Interviewer: What is the target, and where is the site?

Designer: It is VapC, a bacterial ribonuclease. The site spans several helices and adjoining loops, mixing charged and hydrophobic side chains.

Interviewer: The target sequence is: MIVVDSDVLAYLHLPGEFTDEAERLLEADSDWHVPILWRSEFRNILAGYLRRGVLSFDRACAIQREAEELLNGGEHEVDSMQVLELVRASDCSAYDCEFAAVAQALGATLVTTDAKLLKAFPAITRSLVAR

The starting antibody Fv, numbered sequentially along each chain, is: VH: EVQLVESGGGLVQPGRSLRLSCTASGFTSNIIGISWVRQAPGKGLEWVAEIVKQLFWVHTEYAESVKGRFTISRDDSKSIVYLQMNSLRTEDTALYYCTRFPFKFIPGTPGTVAVMDVWGKGTTVTVSS VL: DIQMTQSPSSVSASVGDRVTITCRASQSILNWLNWYQQKPGKAPKLLIYAASNLESGVPSRFSGSGSGTDFTLTISSLQPEDFASYFCQQMHNDRWTFGGGTKVEME

Predicted structure:
């Protein structure tokens, strides 16, 4: 059981620099968990590709649908006060702290490429990319 | 090292069919997207078709010049992409490349751009009577 | 579909010359344009992505510029290995379009 951020999900669905790492992560542990905010973040990523006309509409819809299917049963509400405490203790955004809050609540590791999250919460984060 | 090898080219008469194969090797993960690009003798590059693997779905696109005649498919267990070419015409005569197309990170800005970064050597299809 | 108009179709040049190749899109593609080099008998090779970013291992004498509809590839000082064909390319709506190509030849 792991928590993943929206960038890890994007690498899985939009092949690029860290897609191989995201695929290996999924093969190693398919029990992925996220804050419900992930839907809004992922839609916004896809909206950027749609506005620029890079992806077809059908492909963008399929990507969102596949991501929602993958995360079915792994979406979590977060406690607002817990999120704000994590914000206070770090330089991370409230959005990023929601992912950290889910990791704390579940006793799970958050897998990320975000250097701020890795620096702020080393006890509960792990880099997607081995150094 | 990632490599793509095309095969199945040859000489065929107009109206006949041919199947090209693109075999991937040197990968530790799945190929996400493959395109076929062709080049007629002494001419430029023309995109033909693409296939993209998603987690639960496969996406295909075709150039208008081949839509309805060509079908792209994949067999992930063999790391092979096929291009079935039906109702071949003399204007389909070309060197056919397969190439992969990842989204590449753009330095200094959020976002990516799709590129064709790995190409095979091509396989020749000649359609003549 | 977006059409890519590339000019000139050929250019004769000498080693050391500055070579400029242009590519025009039929509608705005922002900066999402790539440049490829193809030597005789070889597959194309990525040179520049997203209008102006050099691919790893590409010499700094190559540069790209432009956005919207008008794009330029420049070779600041032509070297013997640069005699080749050059193609612009874009992807829009999951469909790819190449320019017609520019052959750079020894004069």
């Amino acid at each position: 059981m792991i928590v993943v951020d929206s960038d890890v999900l994007a690498y899985l669905h939009l092949p690029g620099e860290f897609t191989d790492e995201a695929e290996r992560l999924l093969e190693a542990d398919s029990d992925w968990h996220v804050p419900i905010l992930w839907r809004s973040e992922f839609r916004n990523i896809l909206a950027g590709y749609l506005r620029r006309g890079v992806l077809s509409f059908d492909r963008a819809c399929a990507i969102q649908r596949e991501a929602e299917e993958l995360l079915n049963g792994g979406e979590h509400e977060v406690d607002s006060m817990q999120v704000l405490e994590l914000v206070r203790a770090s330089d991370c955004s409230a959005y990023d702290c929601e992912f950290a809050a889910v990791a704390q609540a579940l006793g799970a590791t958050l897998v990320t490429t975000d250097a701020k999250l890795l620096k702020a919460f080393p006890a509960i984060t792990r880099s997607l990319v081995a150094r | 090292e990632v490599q793509l090898v095309e095969s199945g080219g040859g000489l065929v008469q107009p109206g006949r069919s041919l199947r090209l194969s693109c075999t991937a090797s040197g990968f530790t993960s799945n190929i996400i997207g493959i395109s076929w690009v062709r080049q007629a003798p002494g001419k430029g590059l023309e995109w033909v078709a693409e296939i993209v693997k998603q987690l639960f779905w496969v996406h295909t696109e075709y150039a208008e010049s081949v839509k309805g005649r060509f079908t792209i498919s994949r067999d992930d267990s063999k790391s092979i992409v096929y291009l079935q070419m039906n109702s071949l015409r003399t204007e389909d005569t070309a060197l056919y490349y397969c190439t992969r197309f990842p989204f590449k990170f753009i330095p200094g800005t959020p976002g990516t751009v799709a590129v064709m970064d790995v190409w095979g050597k091509g396989t020749t299809v000649t359609v003549s009577s | 579909d977006i059409q890519m108009t590339q000019s000139p179709s050929s250019v004769s040049a000498s080693v050391g010359d500055r070579v400029t190749i242009t590519c025009r899109a039929s509608q705005s593609i922002l900066n999402w344009l790539n440049w490829y080099q193809q030597k005789p008998g070889k597959a194309p090779k990525l040179l520049i992505y997203a209008a102006s970013n050099l691919e790893s291992g590409v010499p700094s004498r190559f540069s790209g510029s432009g956005s919207g509809t008008d794009f330029t590839l420049t070779i600041s000082s032509l070297q013997p290995e640069d005699f080749a064909s050059y193609f612009c390319q874009q992807m829009h709506n999951d469909r790819w379009t190449f320019g017609g190509g520019t052959k750079v030849e020894m004069e």

What are the comparisons based on?

Designer: Every structure and change in binding here is a model's prediction, with nothing measured in a lab.

Interviewer: How does heavy F103A, in CDR-H3, compare with the start?

Designer: It ranks lower, so the start remains the current lead. Alanine removes an aromatic ring, but neither design is placed reliably on the target, so contacts cannot explain the loss.

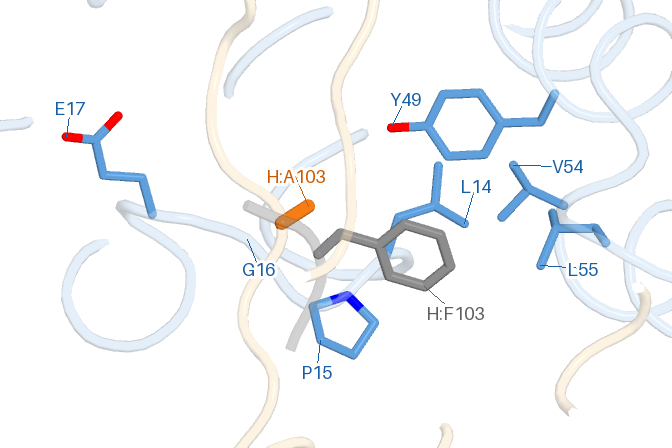
Heavy F103A near target Leu14, Pro15 and Tyr49, with the old side chain gray, the new one orange and target residues blue. Here and below, any dashes link polar atoms that lie close in one sampled model; a bond that most other predictions lack is treated as absent in the text.

Interviewer: What about heavy I32R, in CDR-H1?

Designer: Computed binding goes up, and this candidate becomes the current lead. A defined pose emerges, with heavy Arg32 forming a salt bridge to target Glu23, hydrogen-bonding to the target's Leu12 backbone and lying against its Pro15 and Thr19. A long, positive side chain probably supplies an anchor that isoleucine cannot.

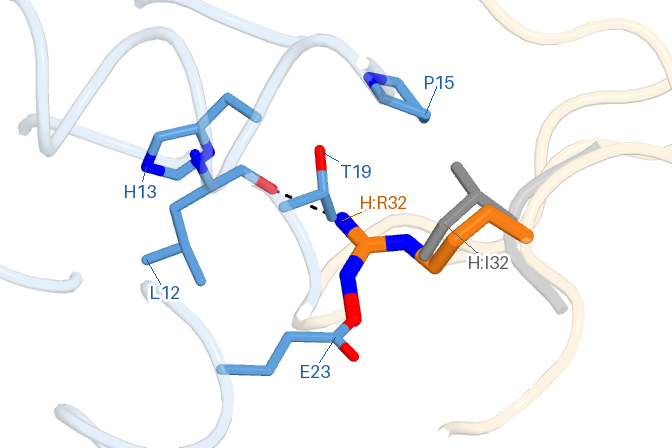
Heavy I32R with target Leu12, Pro15, Thr19 and Glu23.

Interviewer: And heavy W57R, in CDR-H2?

Designer: That is a large predicted loss, so tryptophan stays. Its ring rests against target Ala62 and Glu66, whereas the arginine candidate has no dependable pose. This helix seems to suit a broad ring better than a flexible positive charge.

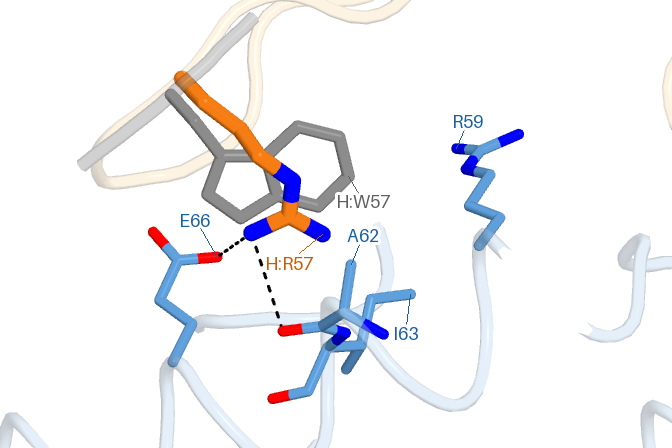
Heavy W57R with target Arg59, Ala62 and Glu66.

Interviewer: How do heavy Q54H and light N93W fare together?

Designer: They rank far lower and are dropped. Heavy Gln54, in CDR-H2, hydrogen-bonds to target Glu66 and the target's His13 backbone. Light Asn93, in CDR-L3, pairs backbone to backbone with target Gly53 and Val54. The new rings may disturb these close fits, but the pose becomes uncertain and neither edit can be singled out.

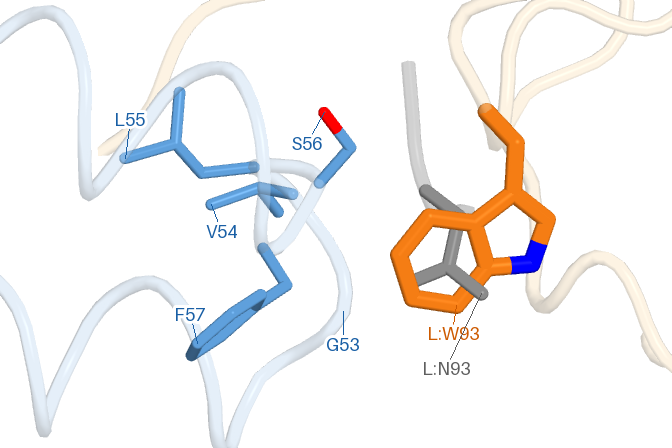
Light N93W with target Gly53, Val54 and Leu55.

Interviewer: What happens with heavy Q54R, F56K and W57L?

Designer: Computed binding falls steeply, and the current lead stands. All three original residues touch target Glu66, with heavy Phe56 also reaching target Glu69 and Leu70. Adding positive charge there sounds attractive, yet this candidate, which also loses both aromatic rings, finds no reliable placement.

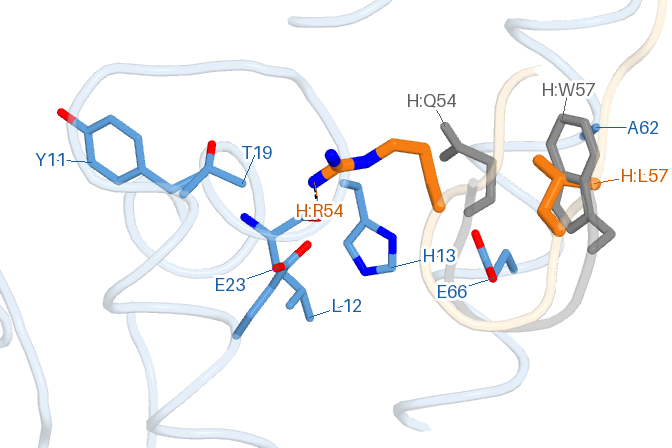
Heavy Q54R and W57L with target His13, Ala62 and Glu66.

Interviewer: Take heavy G111S with light W32L and D94V.

Designer: By the model, that candidate is much less likely to bind, and it is set aside with its pose unresolved. In the current lead, heavy Gly111 only grazes target Arg52, while light Trp32 covers target Arg52 and Val54. Light Asp94 makes a salt bridge with target Arg59 and hydrogen-bonds to target Ser56. Valine cannot supply that charge, a plausible cause that is not isolated here.

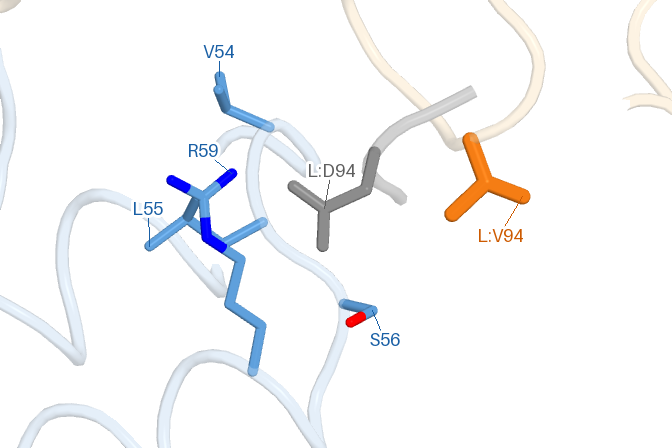
Light D94V, laid onto the earlier design's pose, with target Val54, Ser56 and Arg59.

Interviewer: What of heavy L55Y with light N93H?

Designer: The pair ranks much lower and is not kept. Heavy Leu55 nestles among target His13, Leu26, Glu66 and Leu70, where tyrosine may be too bulky. The backbone pairing of light Asn93 could also suffer, but there is no trustworthy pose to check.

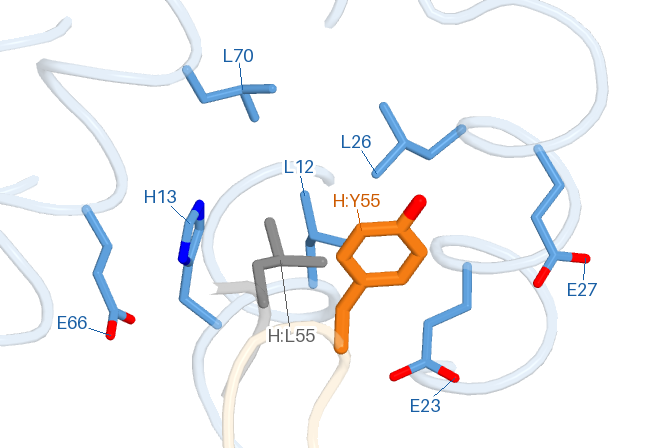
Heavy L55Y with target His13, Leu26, Glu66 and Leu70.

Interviewer: And heavy Q54R alone?

Designer: It is predicted to be very harmful, so glutamine stays. This edit by itself leaves the pose unsettled, despite the nearby negative charge of target Glu66. Glutamine's length probably suits bridging that residue and the target's His13 backbone, a geometry that complementary charge does not guarantee.

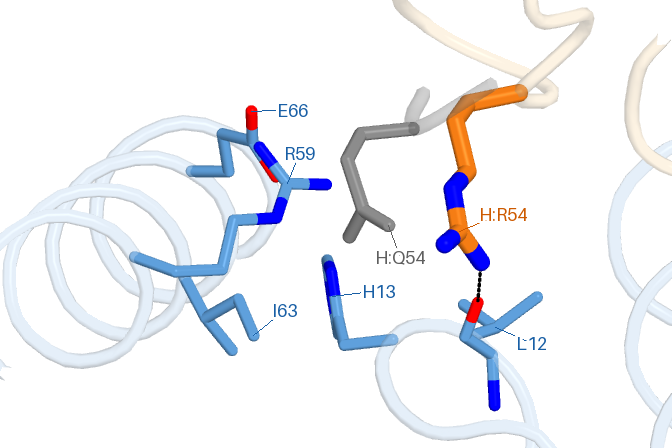
Heavy Q54R with target His13, Arg59 and Glu66.

Interviewer: How does heavy F56M do?

Designer: Computed binding goes down, and the edit is discarded. Phenylalanine lies along target Glu66, Glu69 and Leu70. Flexible methionine may cover that surface less well in this setting, though its contacts cannot be read with confidence.

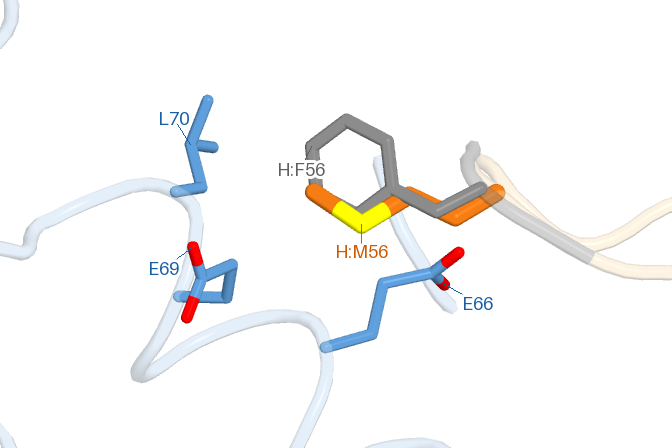
Heavy F56M with target Glu66, Glu69 and Leu70.

Interviewer: What about heavy R32K with light L30Q?

Designer: They are predicted to be harmless, ranking about level, so the current lead is unchanged. Lysine reproduces arginine's contacts, including the salt bridge to target Glu23, suggesting that either long, positive side chain serves. Light Leu30, in CDR-L1, leans on target Arg52, while glutamine only brushes target Arg51 and Arg52.

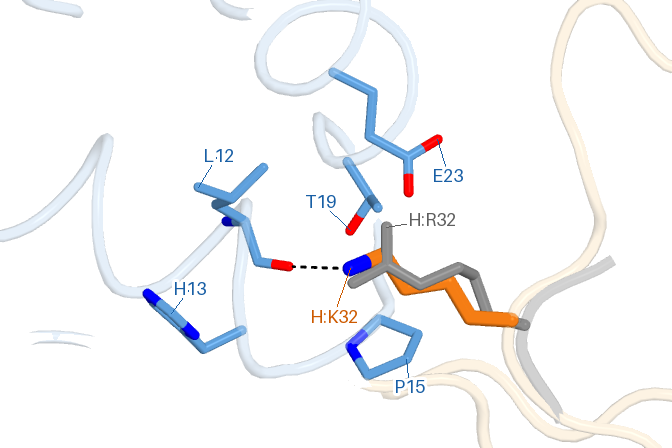
Heavy R32K with target Leu12, Pro15 and Glu23.

Interviewer: And light W32Q with light N93T?

Designer: A large predicted loss follows, and neither is retained. Tryptophan's cover over target Arg52 and Val54 is removed, and branched threonine might distort the backbone pairing with target Gly53 and Val54. With no clear pose, their shares are unknown.

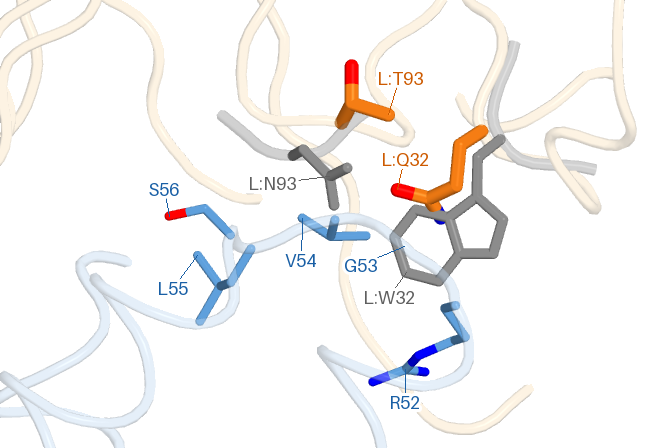
Light N93T and W32Q, laid onto the earlier design's pose, with target Arg52, Gly53 and Val54.

Interviewer: Where do heavy S29H, L55H and P110D land?

Designer: They rank lower, so the current lead holds. Heavy Ser29 hydrogen-bonds to target Asp20, heavy Leu55 occupies a partly hydrophobic patch, and heavy Pro110 skims target Arg52. Histidine might fit either of the first two spots poorly, but the candidate's placement is too uncertain to tell.

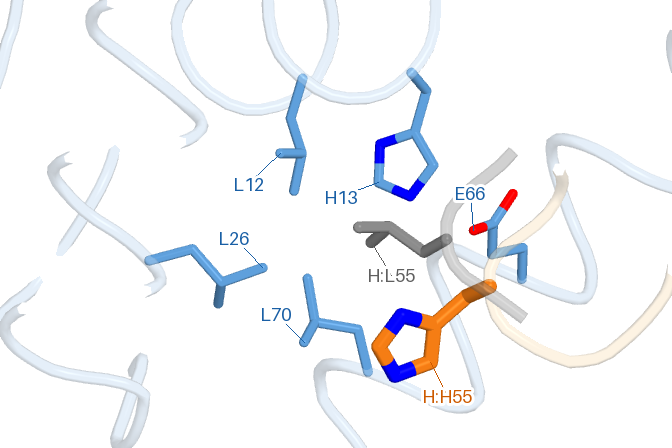
Heavy L55H with target His13, Leu26 and Leu70.

Interviewer: What do heavy G33Q and P102L do?

Designer: They bring a large predicted gain, and this becomes the current lead. Heavy Gly33 has no consistent contact, whereas glutamine hydrogen-bonds to the target's Pro15 backbone and Arg59. Heavy Pro102 hardly reaches target Pro15, while leucine settles against target Gly16.

Nearby, heavy Phe103 trades target Pro15 for Leu14, and heavy Lys104 and Phe105 engage target Glu17, although heavy Arg32 loses some packing. The pair appears to fit the target loop more closely, and neither edit can take sole credit.

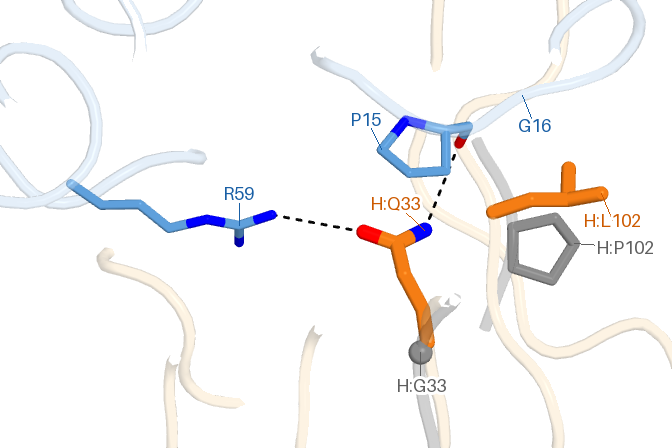
Heavy P102L and G33Q with target Pro15, Gly16 and Arg59.

Interviewer: How about light M91R and N93D?

Designer: Computed binding drops sharply, and both are left out. Light Met91 sits against target Val54. Arginine hydrogen-bonds to that residue's backbone but brings positive charge close to target Arg59, a likely repulsion. Light Asp93 keeps the backbone bond to target Gly53, but light positions 93 and 94 both lose their pairing with target Val54.

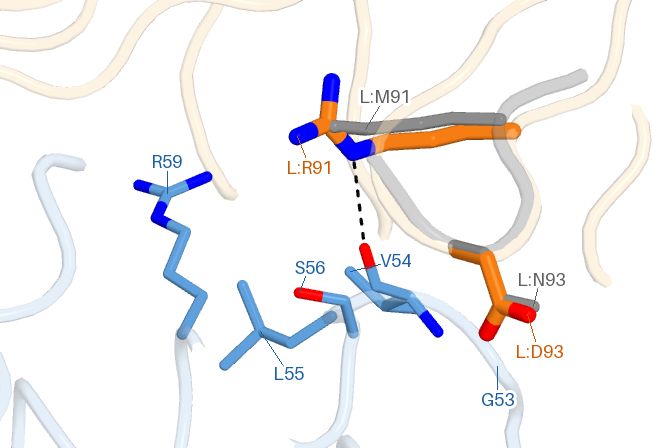
Light N93D and M91R with target Gly53, Val54 and Arg59.

Interviewer: What happens with heavy F56K and F105K plus light W32L?

Designer: That candidate ranks higher and becomes the current lead. Heavy Lys56 keeps the backbone bond to target Glu66 without the ring's packing. Heavy Lys105 gives up contacts with target Tyr11, Glu17 and Phe18, and light Leu32 retains target Arg52 but not Arg51 or Val54.

Those losses do not explain a gain, but a shift in CDR-H2 might. Heavy Trp57 adds contact with target Arg59 and a backbone bond to target Glu66, while heavy Gln54 leaves that glutamate and meets target Ile63. Heavy F56K and light W32L both appear in earlier losing combinations, so a group's result is no verdict on each member.

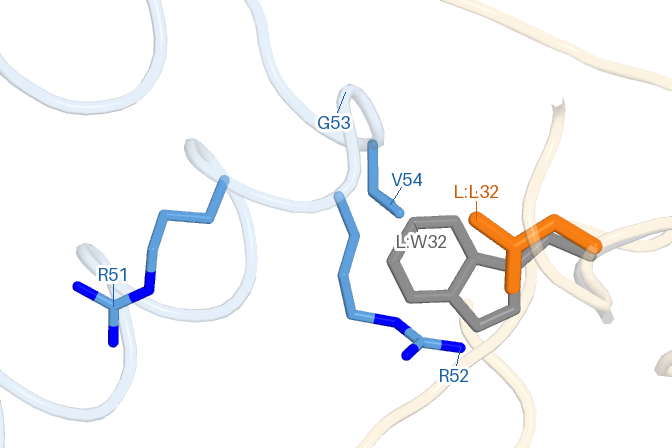
Light W32L with target Arg51, Arg52 and Val54.

Interviewer: And heavy L55S?

Designer: The model makes it less likely to bind, so leucine stays. Serine keeps the backbone bond to target Glu66 and adds a hydrogen bond there, but loses leucine's packing against target Leu12 and His13. Heavy Gln54 and Trp57 also lose contacts. The added polar bond apparently cannot replace the hydrophobic fit.

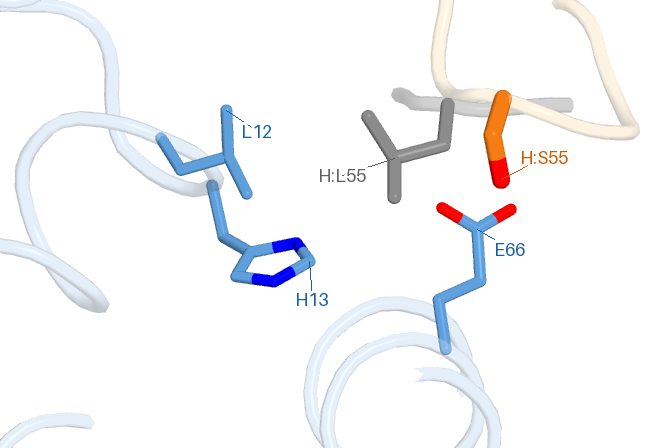
Heavy L55S with target Leu12, His13 and Glu66.

Interviewer: Which design ranks highest overall?

Designer: The one carrying heavy I32R, G33Q, F56K, P102L and F105K with light W32L. It ranks far above the start and has a confidently predicted interface.

Its sequence is: VH: EVQLVESGGGLVQPGRSLRLSCTASGFTSNIRQISWVRQAPGKGLEWVAEIVKQLKWVHTEYAESVKGRFTISRDDSKSIVYLQMNSLRTEDTALYYCTRFLFKKIPGTPGTVAVMDVWGKGTTVTVSS VL: DIQMTQSPSSVSASVGDRVTITCRASQSILNLLNWYQQKPGKAPKLLIYAASNLESGVPSRFSGSGSGTDFTLTISSLQPEDFASYFCQQMHNDRWTFGGGTKVEME

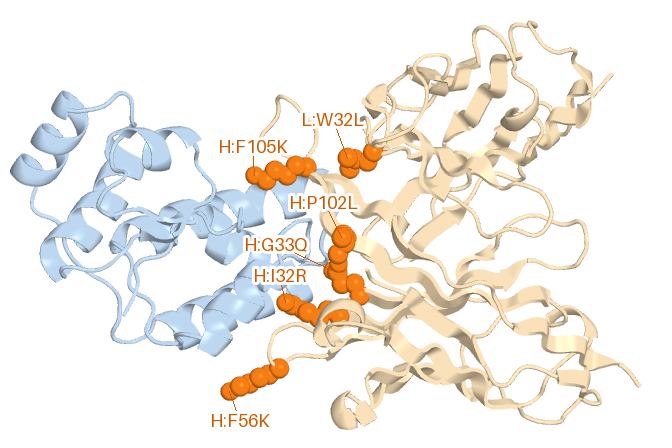
The whole final complex, with the target pale blue, the binder pale orange and side chains that differ from the start as orange spheres.

Interviewer: So what does this target want from a binder?

Designer: The predictions favor a long, positive side chain at heavy 32, facing target Glu23. They favor heavy Gln33 and Leu102 together against target Pro15 and Gly16, with aromatic heavy Phe103 reaching target Leu14, Tyr49 and Val54. In CDR-H2, they prefer neutral, hydrogen-bonding Gln54, aliphatic Leu55 and the broad ring of Trp57, while heavy 56 can contribute through its backbone alone.

On the light chain, they favor Asn93 pairing with the target's Gly53 backbone, acidic Asp94 opposite target Arg59, and CDR-L1 packing around target Arg52.

They disfavor arginine at heavy 54 or 57 despite the nearby acid, and shrinking heavy Leu55 or Phe103. Judging only from combined edits, they also argue against remodelling CDR-L3, particularly by placing positive charge beside target Arg59.